The target is the quinolone resistance protein from Lactococcus.

Target sequence: MTINQRTIFSGCSFKNTTFEFTDNTISEFTDCLFEKCDFSNLNFNKIGIYRSIFKSCKLLGTDFTESHLQDLQFTENLMTYANFSGSTLKSVRFLENEAKETFFTACNFKNVELLKNQLEAANFWETALAGIDFSTNQFERMEVTPQLAKNMKISLSQAPFFTSLFGIEII

Starting minibinder sequence: DIIYTINISGELAERVERLAREQGVELDVTRSEEDDDAFVDVPEDELYEVYDEETDEVFVIAAGGIFVLKDGRLRLVA

The two are predicted to dock like this:
């Protein structure tokens, strides 16, 4: 008889590994290192992840919705279509990721850094972005809630999108 | 620390216990007196690995589950 319980991975290091779960099996990763791992399309809804690093992983379409993420670094990952919607992110760094069309909808950000990512068409709708520095990231368009974009930090080259958001035409 | 108990077959238990013994891994395994089942206790902050060289499988024994890693693929087995 199988006991219905979810697994905690603590102090793990995985390299070049494809994770093959049919369901939301994992409840927590803590103190883990994942290098060149494949998490594509996995369901991590409501997972807790703490003090962990994802480096050069495939997070294609990975479901992190409604999760609690703290003290993490995501570096050089393929994150296209990854979904963080409804999540709490505390002290999380995203560095040099391919994050086109990544979903950060309705998140609670505390001390989140976005450095040198490809963010084209990323979705931050209903996520407060005050104080976050976007200047090193690449995008021409993103989804942002205008009232929640107040006090974002951007580069001069990024300004045209934000002026267009308010119906302003640059000639 | 919270201890997670994993219920496994006696066959799986014998296999992982033998590999653990050979490799110096201490597993907390208790055999059932009523059937062929066994119980593996794993603290929430622990994870154990044992390798079966005959099958080229790594058993990953985590808090709440046992997985097999083979050919770069990690699958739940208990």
């Amino acid at each position: 008889m199988t006991i219905n319980q979810r697994t905690i991975f603590s102090g793990c290091s995985f390299k070049n590994t494809t994770f093959e779960f049919t369901d939301n099996t994992i409840s927590e990763f803590t103190d883990c290192l994942f290098e060149k791992c494949d998490f594509s399309n996995l369901n991590f809804n409501k997972i807790g992840i703490y003090r962990s690093i994802f480096k050069s992983c495939k997070l294609l379409g990975t479901d992190f919705t409604e999760s609690h993420l703290q003290d993490l670094q995501f570096t050089e990952n393929l994150m296209t279509y990854a979904n963080f919607s409804g999540s709490t992110l505390k002290s999380v760094r995203f560095l040099e990721n391919e994050a086109k069309e990544t979903f950060f909808t309705a998140c609670n950000f505390k001390n989140v850094e976005l450095l040198k990512n490809q963010l084209e068409a990323a979705n931050f709708w209903e996520t407060a972005l005050a104080g976050i520095d976007f200047s090193t990231n690449q995008f021409e368009r993103m989804e942002v809630t205008p009232q929640l974009a107040k006090n974002m930090k951007i580069s001069l080259s990024q300004a045209p999108f934000f002026t267009s958001l308010f119906g302003i035409e640059i000639i | 620390d919270i201890i997670y108990t994993i219920n496994i077959s006696g066959e799986l238990a014998e296999r992982v216990e033998r590999l653990a013994r050979e490799q110096g891994v201490e597993l907390d395994v208790t055999r059932s007196e009523e059937d062929d089942d066994a119980f593996v206790d794993v603290p929430e902050d622990e994870l154990y690995e044992v390798y079966d060289e005959e099958t080229d499988e790594v058993f990953v024994i985590a808090a709440g589950g046992i997985f097999v890693l083979k050919d770069g693929r990690l699958r739940l087995v208990a």

Every structure and binding outcome described here comes from computational prediction rather than measurement.

## Design 1: I6V+E44F+V60L

Computed against the starting binder, I6V+E44F+V60L is strongly negative for binding. The original residues lie at the margin of the interface, with binder I6 grazing target Q5, E44 near target I8 and S10, and V60 near target F9. The variant has no reliable bound model, so the loss cannot be traced to any one swap. The starting binder remains the current lead.

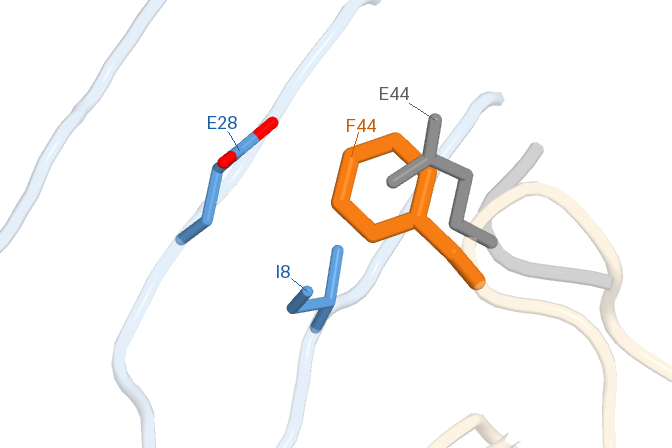
Binder swap E44F, with the old side chain in gray, the new one in orange, and target I8 and E28 in blue. The close-ups each come from a single predicted structure, whose polar contacts are dashed; the text counts only contacts that most of the models share.

## Design 2: D45T

The predicted binding outcome for D45T, relative to the current lead, is a gain. This binder loop residue only brushes target S10, both before and after, and binder T5 loses a backbone hydrogen bond to target Q5. The contacts do not explain the gain, although a neutral side chain may cost less to desolvate than a carboxylate. D45T is carried forward.

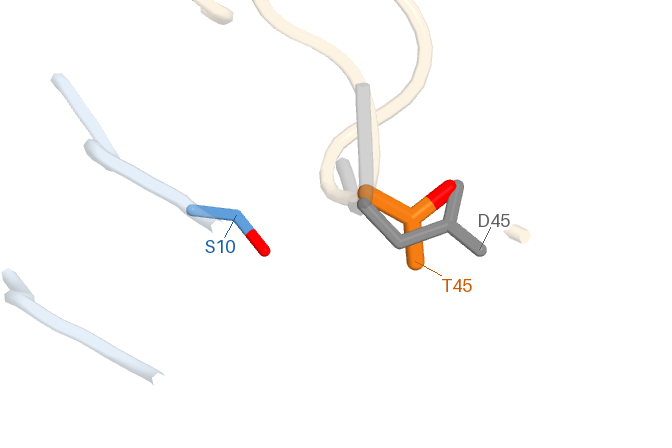
Binder swap D45T beside target S10.

## Design 3: N7D

The N7D variant is expected to bind less strongly than the current lead. Position 7, on the binder's first strand, makes no persistent target contact as either asparagine or aspartate. Any effect of the added negative charge is presumably indirect, and the swap is dropped.

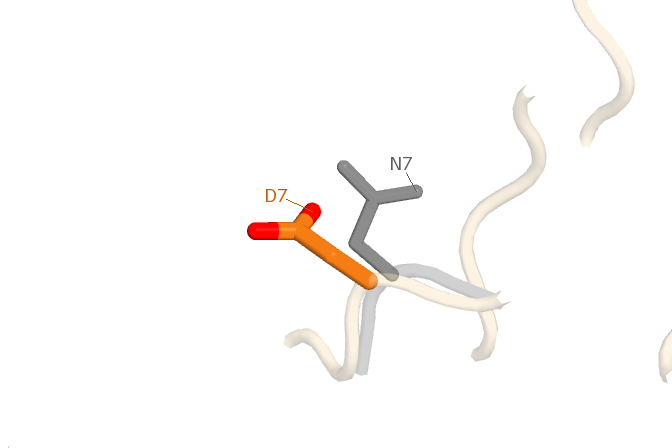
Binder swap N7D, with no target residue near enough to be drawn.

## Design 4: A62D

For A62D, the computed verdict is a large loss. Binder A62, on strand 5, sits lightly against target T7 and I8, and with aspartate there the binder can no longer be placed with confidence. A larger, charged group probably fits poorly beside the backbone pairing of binder A63 with target I8. Alanine stays.

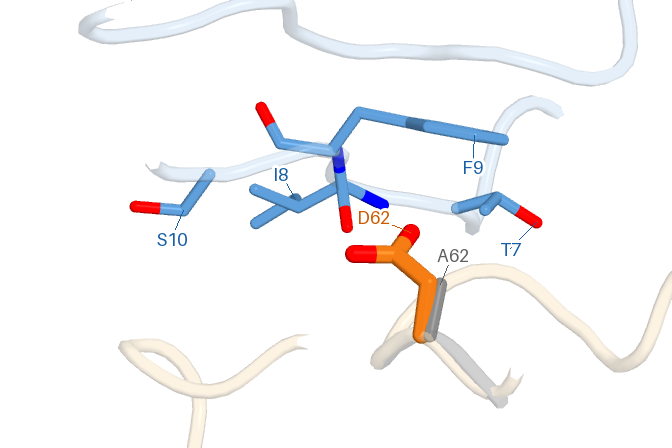
Binder swap A62D, laid onto the earlier design's pose, with target T7, I8, F9 and S10.

## Design 5: L69F

The L69F variant shows poorer predicted binding. On binder strand 6, leucine scarcely reaches target T17, whereas phenylalanine rests against it. Binder Y4 and T5 also gain contacts with target Q5, while binder L74 loses its packing with target F9. These changes offer no clear explanation, but they show that added contacts need not improve a design. The current lead keeps L69.

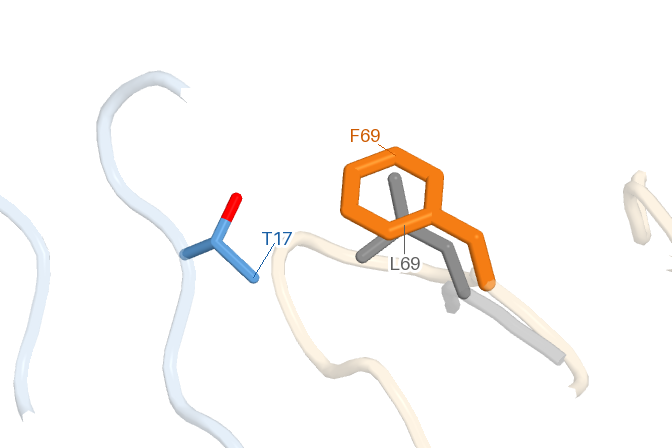
Binder swap L69F beside target T17.

## Design 6: F67Y

Modelled against the current lead, F67Y is strongly negative for binding. Binder F67, on strand 6, nestles among target T7, F9, F21 and T25. Tyrosine keeps the packing with the first three and hydrogen-bonds to both threonines, while binder L74 again parts from target F9. One inference is that the new bonds do not repay the cost of burying a hydroxyl at the ring's tip. The swap is not kept.

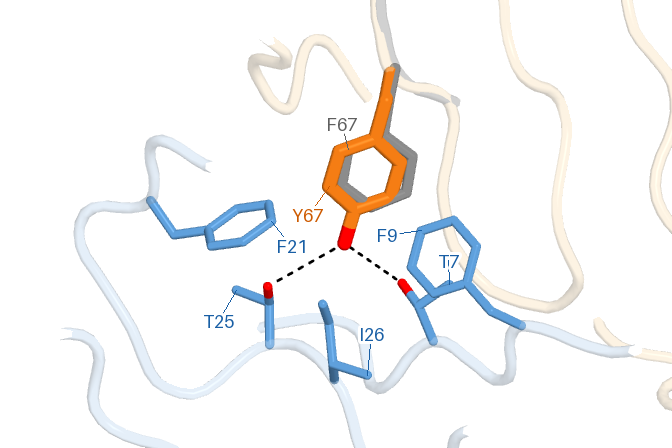
Binder swap F67Y among target T7, F9, F21, T25 and I26.

## Design 7: F67W

With the current lead as the point of comparison, the predicted outcome for F67W is a gain. Tryptophan retains all of phenylalanine's packing partners, extends to target I26 and hydrogen-bonds to target T7. Binder L76 also gains packing against target T25.

Unlike tyrosine, tryptophan adds nonpolar surface along with its hydrogen-bond donor, which may suit this patch of aromatic rings and threonines. The contact between binder L74 and target F9 disappears here too, so its loss alone is unlikely to explain the previous two results. F67W joins D45T in the current lead.

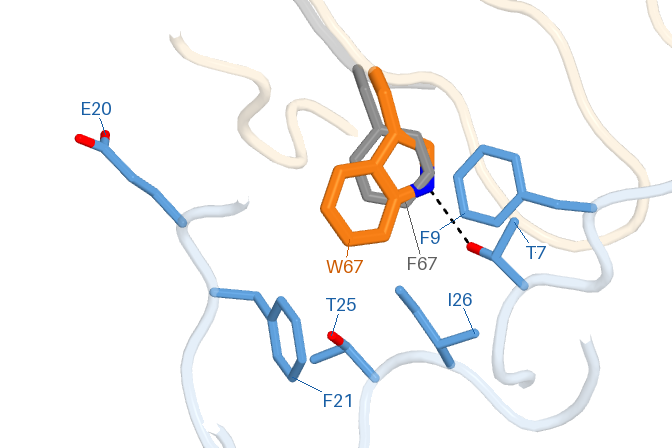
Binder swap F67W among target T7, F9, E20, F21, T25 and I26.

## Design 8: L74N

The L74N variant is predicted to bind far less strongly than the current lead. Binder L74, on strand 7, lays its side chain against target F14 and F19 while its backbone pairs with those of target T18 and E20. Asparagine yields no dependable model of the complex. Its polar amide is probably a poor partner for the two rings, whose packing may also steady the backbone pairing. Leucine is retained.

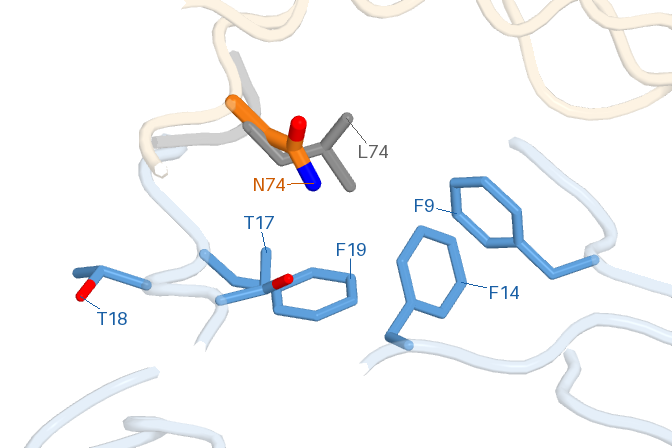
Binder swap L74N, laid onto the earlier design's pose, with target F9, F14, T17, T18 and F19.

## Design 9: R73K

For R73K, the computed verdict is neutral. At this position on binder strand 7, both arginine and lysine lie along target E20 and form a salt bridge with it. Either long, positive side chain appears to serve, and the current lead keeps R73.

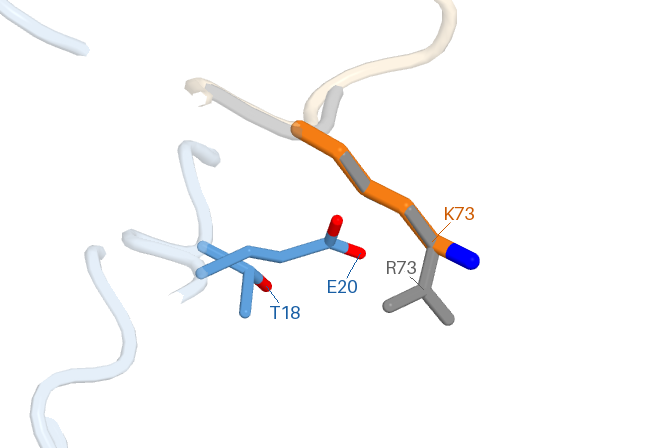
Binder swap R73K with target T18 and E20.

## Design 10: Y4A+A63M+R73Q

The Y4A+A63M+R73Q variant shows much poorer predicted binding. In the current lead, target I8 receives side-chain packing from binder Y4 and a backbone hydrogen bond from binder A63, while binder R73 pairs with target E20. The swaps remove a ring, add bulk at the backbone pairing and neutralize a charge. Any of these could matter, and the bound arrangement is too uncertain to interpret. None is kept.

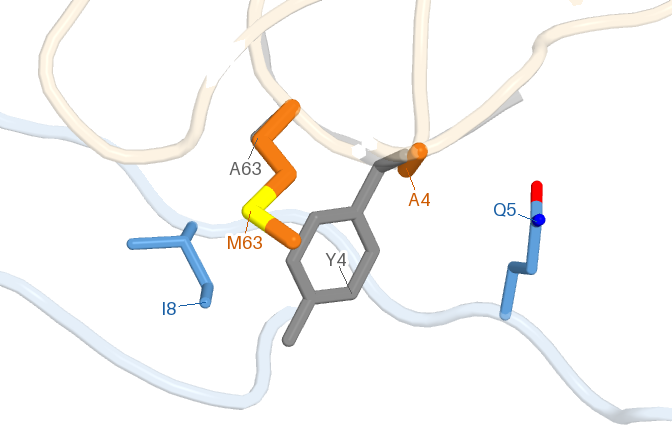
Binder swaps A63M and Y4A with target Q5 and I8.

## Design 11: G64A+W67Y+L74V

Computed against the current lead, G64A+W67Y+L74V is strongly negative for binding. Beforehand, binder G64 skims target Q5, R6 and T7 from a loop, and binder W67 and L74 cover the target's aromatic residues. Afterwards, no convincing complex emerges. Tyrosine at position 67 has already fared badly alone, but alanine may also strain the loop, and the shorter valine may not reach target F14 and F19. The current lead stands.

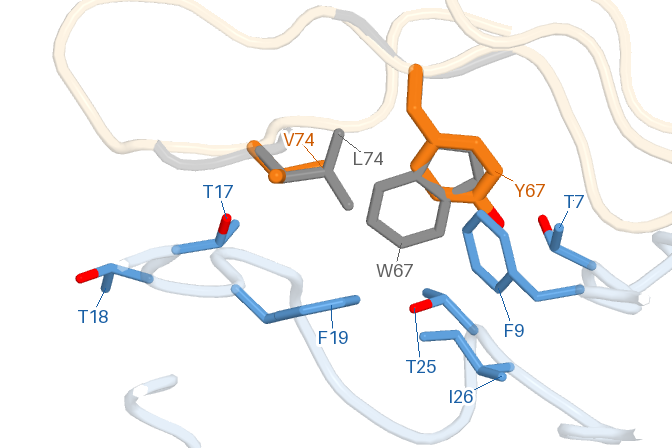
Binder swaps W67Y and L74V, laid onto the earlier design's pose, with target T7, F9, T17, T18, F19, T25 and I26.

## Design 12: Q23N+L47A+R73K

The predicted binding outcome for Q23N+L47A+R73K is a gain over the current lead. Binder position 23, on the first helix, has no lasting target contact in either form. Shortening binder L47 trades packing against target C12 for a light touch on target S10 and C12. Binder K73 still lies along target E20, but without the salt bridge.

Elsewhere, binder T45 gains a backbone hydrogen bond to target S10, and binder V60 settles against target F9. The smaller A47 may let its loop sit closer, and R73K alone is neutral, but no variant isolates the cause. All three swaps are carried forward.

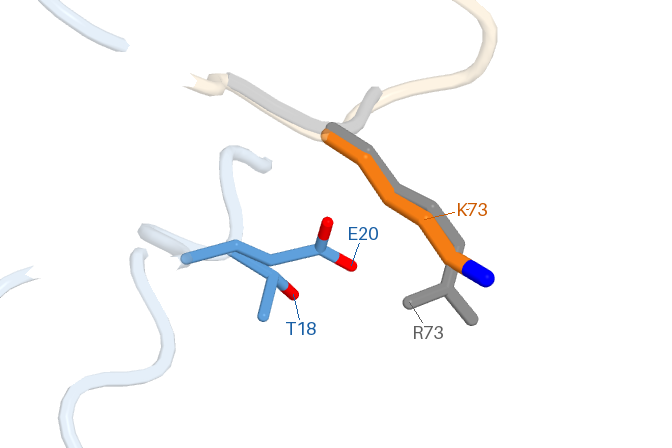
Binder swap R73K beside target T18 and E20.

## Design 13: G64D

The G64D variant is expected to bind far less strongly than the current lead. Binder G64 makes a backbone hydrogen bond to target Q5, whereas the aspartate variant cannot be reliably positioned. The loop may need glycine's small size or conformational freedom to approach so closely. Glycine stays.

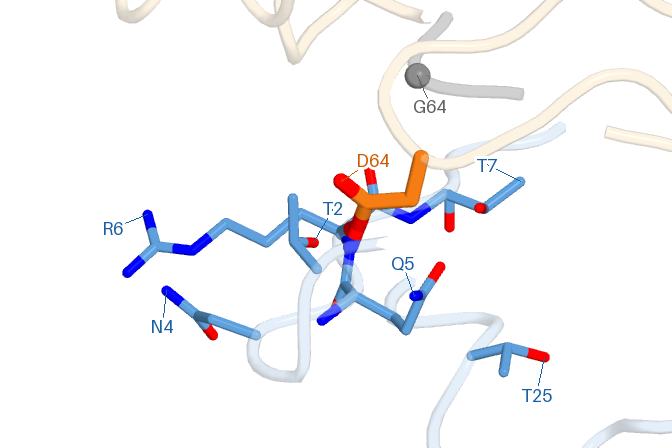
Binder swap G64D with target T2, N4, Q5, R6, T7 and T25.

## Design 14: K73R

For K73R, the computed verdict is neutral. Arginine keeps the packing against target E20 and restores the salt bridge, which suggests that this ion pair contributes little on balance. The current lead retains K73.

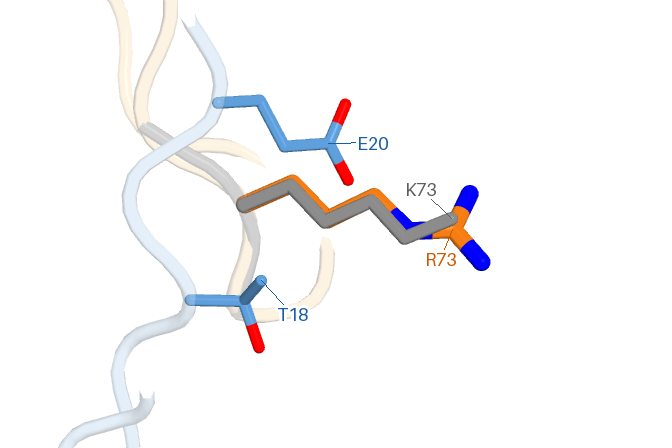
Binder swap K73R with target T18 and E20.

## Design 15: E46R+V60I+L76P

The E46R+V60I+L76P variant shows essentially unchanged predicted binding. Binder position 46 only grazes target S10 with either charge. Binder I60 reaches target F14 as well as F9, and proline at binder position 76 exchanges target T25 for I3 and F21. Binder G64 meanwhile loses its hydrogen bond to target Q5. These changes may offset one another or may each be minor, and the swaps are not adopted.

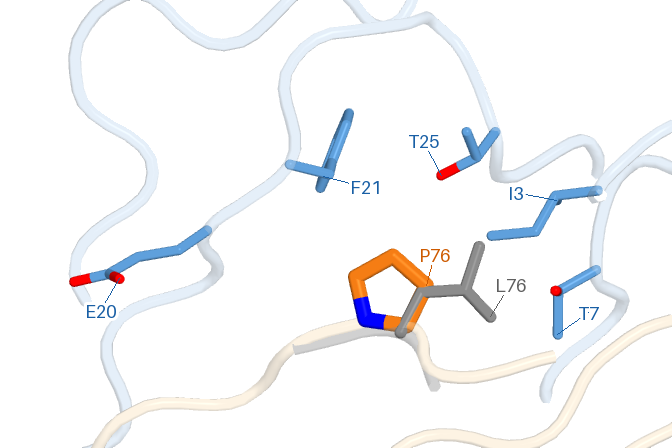
Binder swap L76P with target I3, T7, E20, F21 and T25.

## What the target favors

The best binder overall is design 12, which carries Q23N+D45T+L47A+F67W+R73K. It has a confidently modelled interface and is predicted to bind far better than the starting binder.

Final sequence: DIIYTINISGELAERVERLARENGVELDVTRSEEDDDAFVDVPETEAYEVYDEETDEVFVIAAGGIWVLKDGKLRLVA

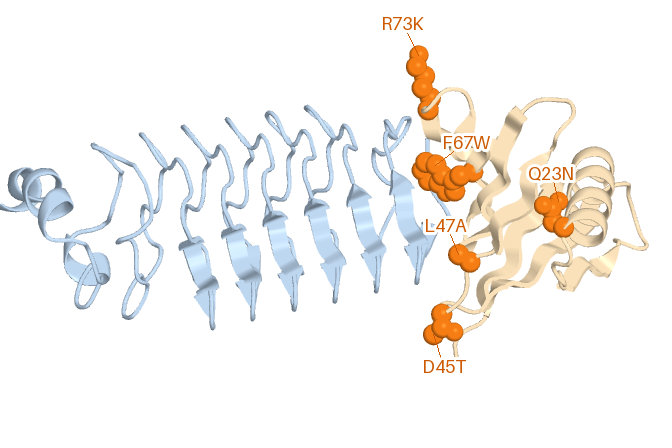
The whole final complex, with the target in pale blue, the binder in pale orange, and side chains that differ from the start as orange spheres.

The predictions favor a binder that combines backbone hydrogen bonds with nonpolar cover for the target's aromatic residues. Backbone bonds join binder T5 and G64 to target Q5, A63 to target I8, T45 to target S10, G72 to target T18, and L74 to target T18 and E20.

Among binder side chains, the clearest preferences are tryptophan at 67, against target T7, F9, T25 and I26, and hydrophobic leucine at 74, against target F14 and F19. Binder Y4, V60, R75 and L76 extend the packing. Small residues are favored at close approaches, namely alanine at 62 and glycine at 64. Threonine is preferred to aspartate at 45, and either lysine or arginine serves at 73.

The predictions disfavor aspartate at binder positions 62 and 64, tyrosine at 67 and asparagine at 74, and less severely aspartate at 7 and phenylalanine at 69. An extra hydrogen bond or salt bridge does not by itself improve predicted binding.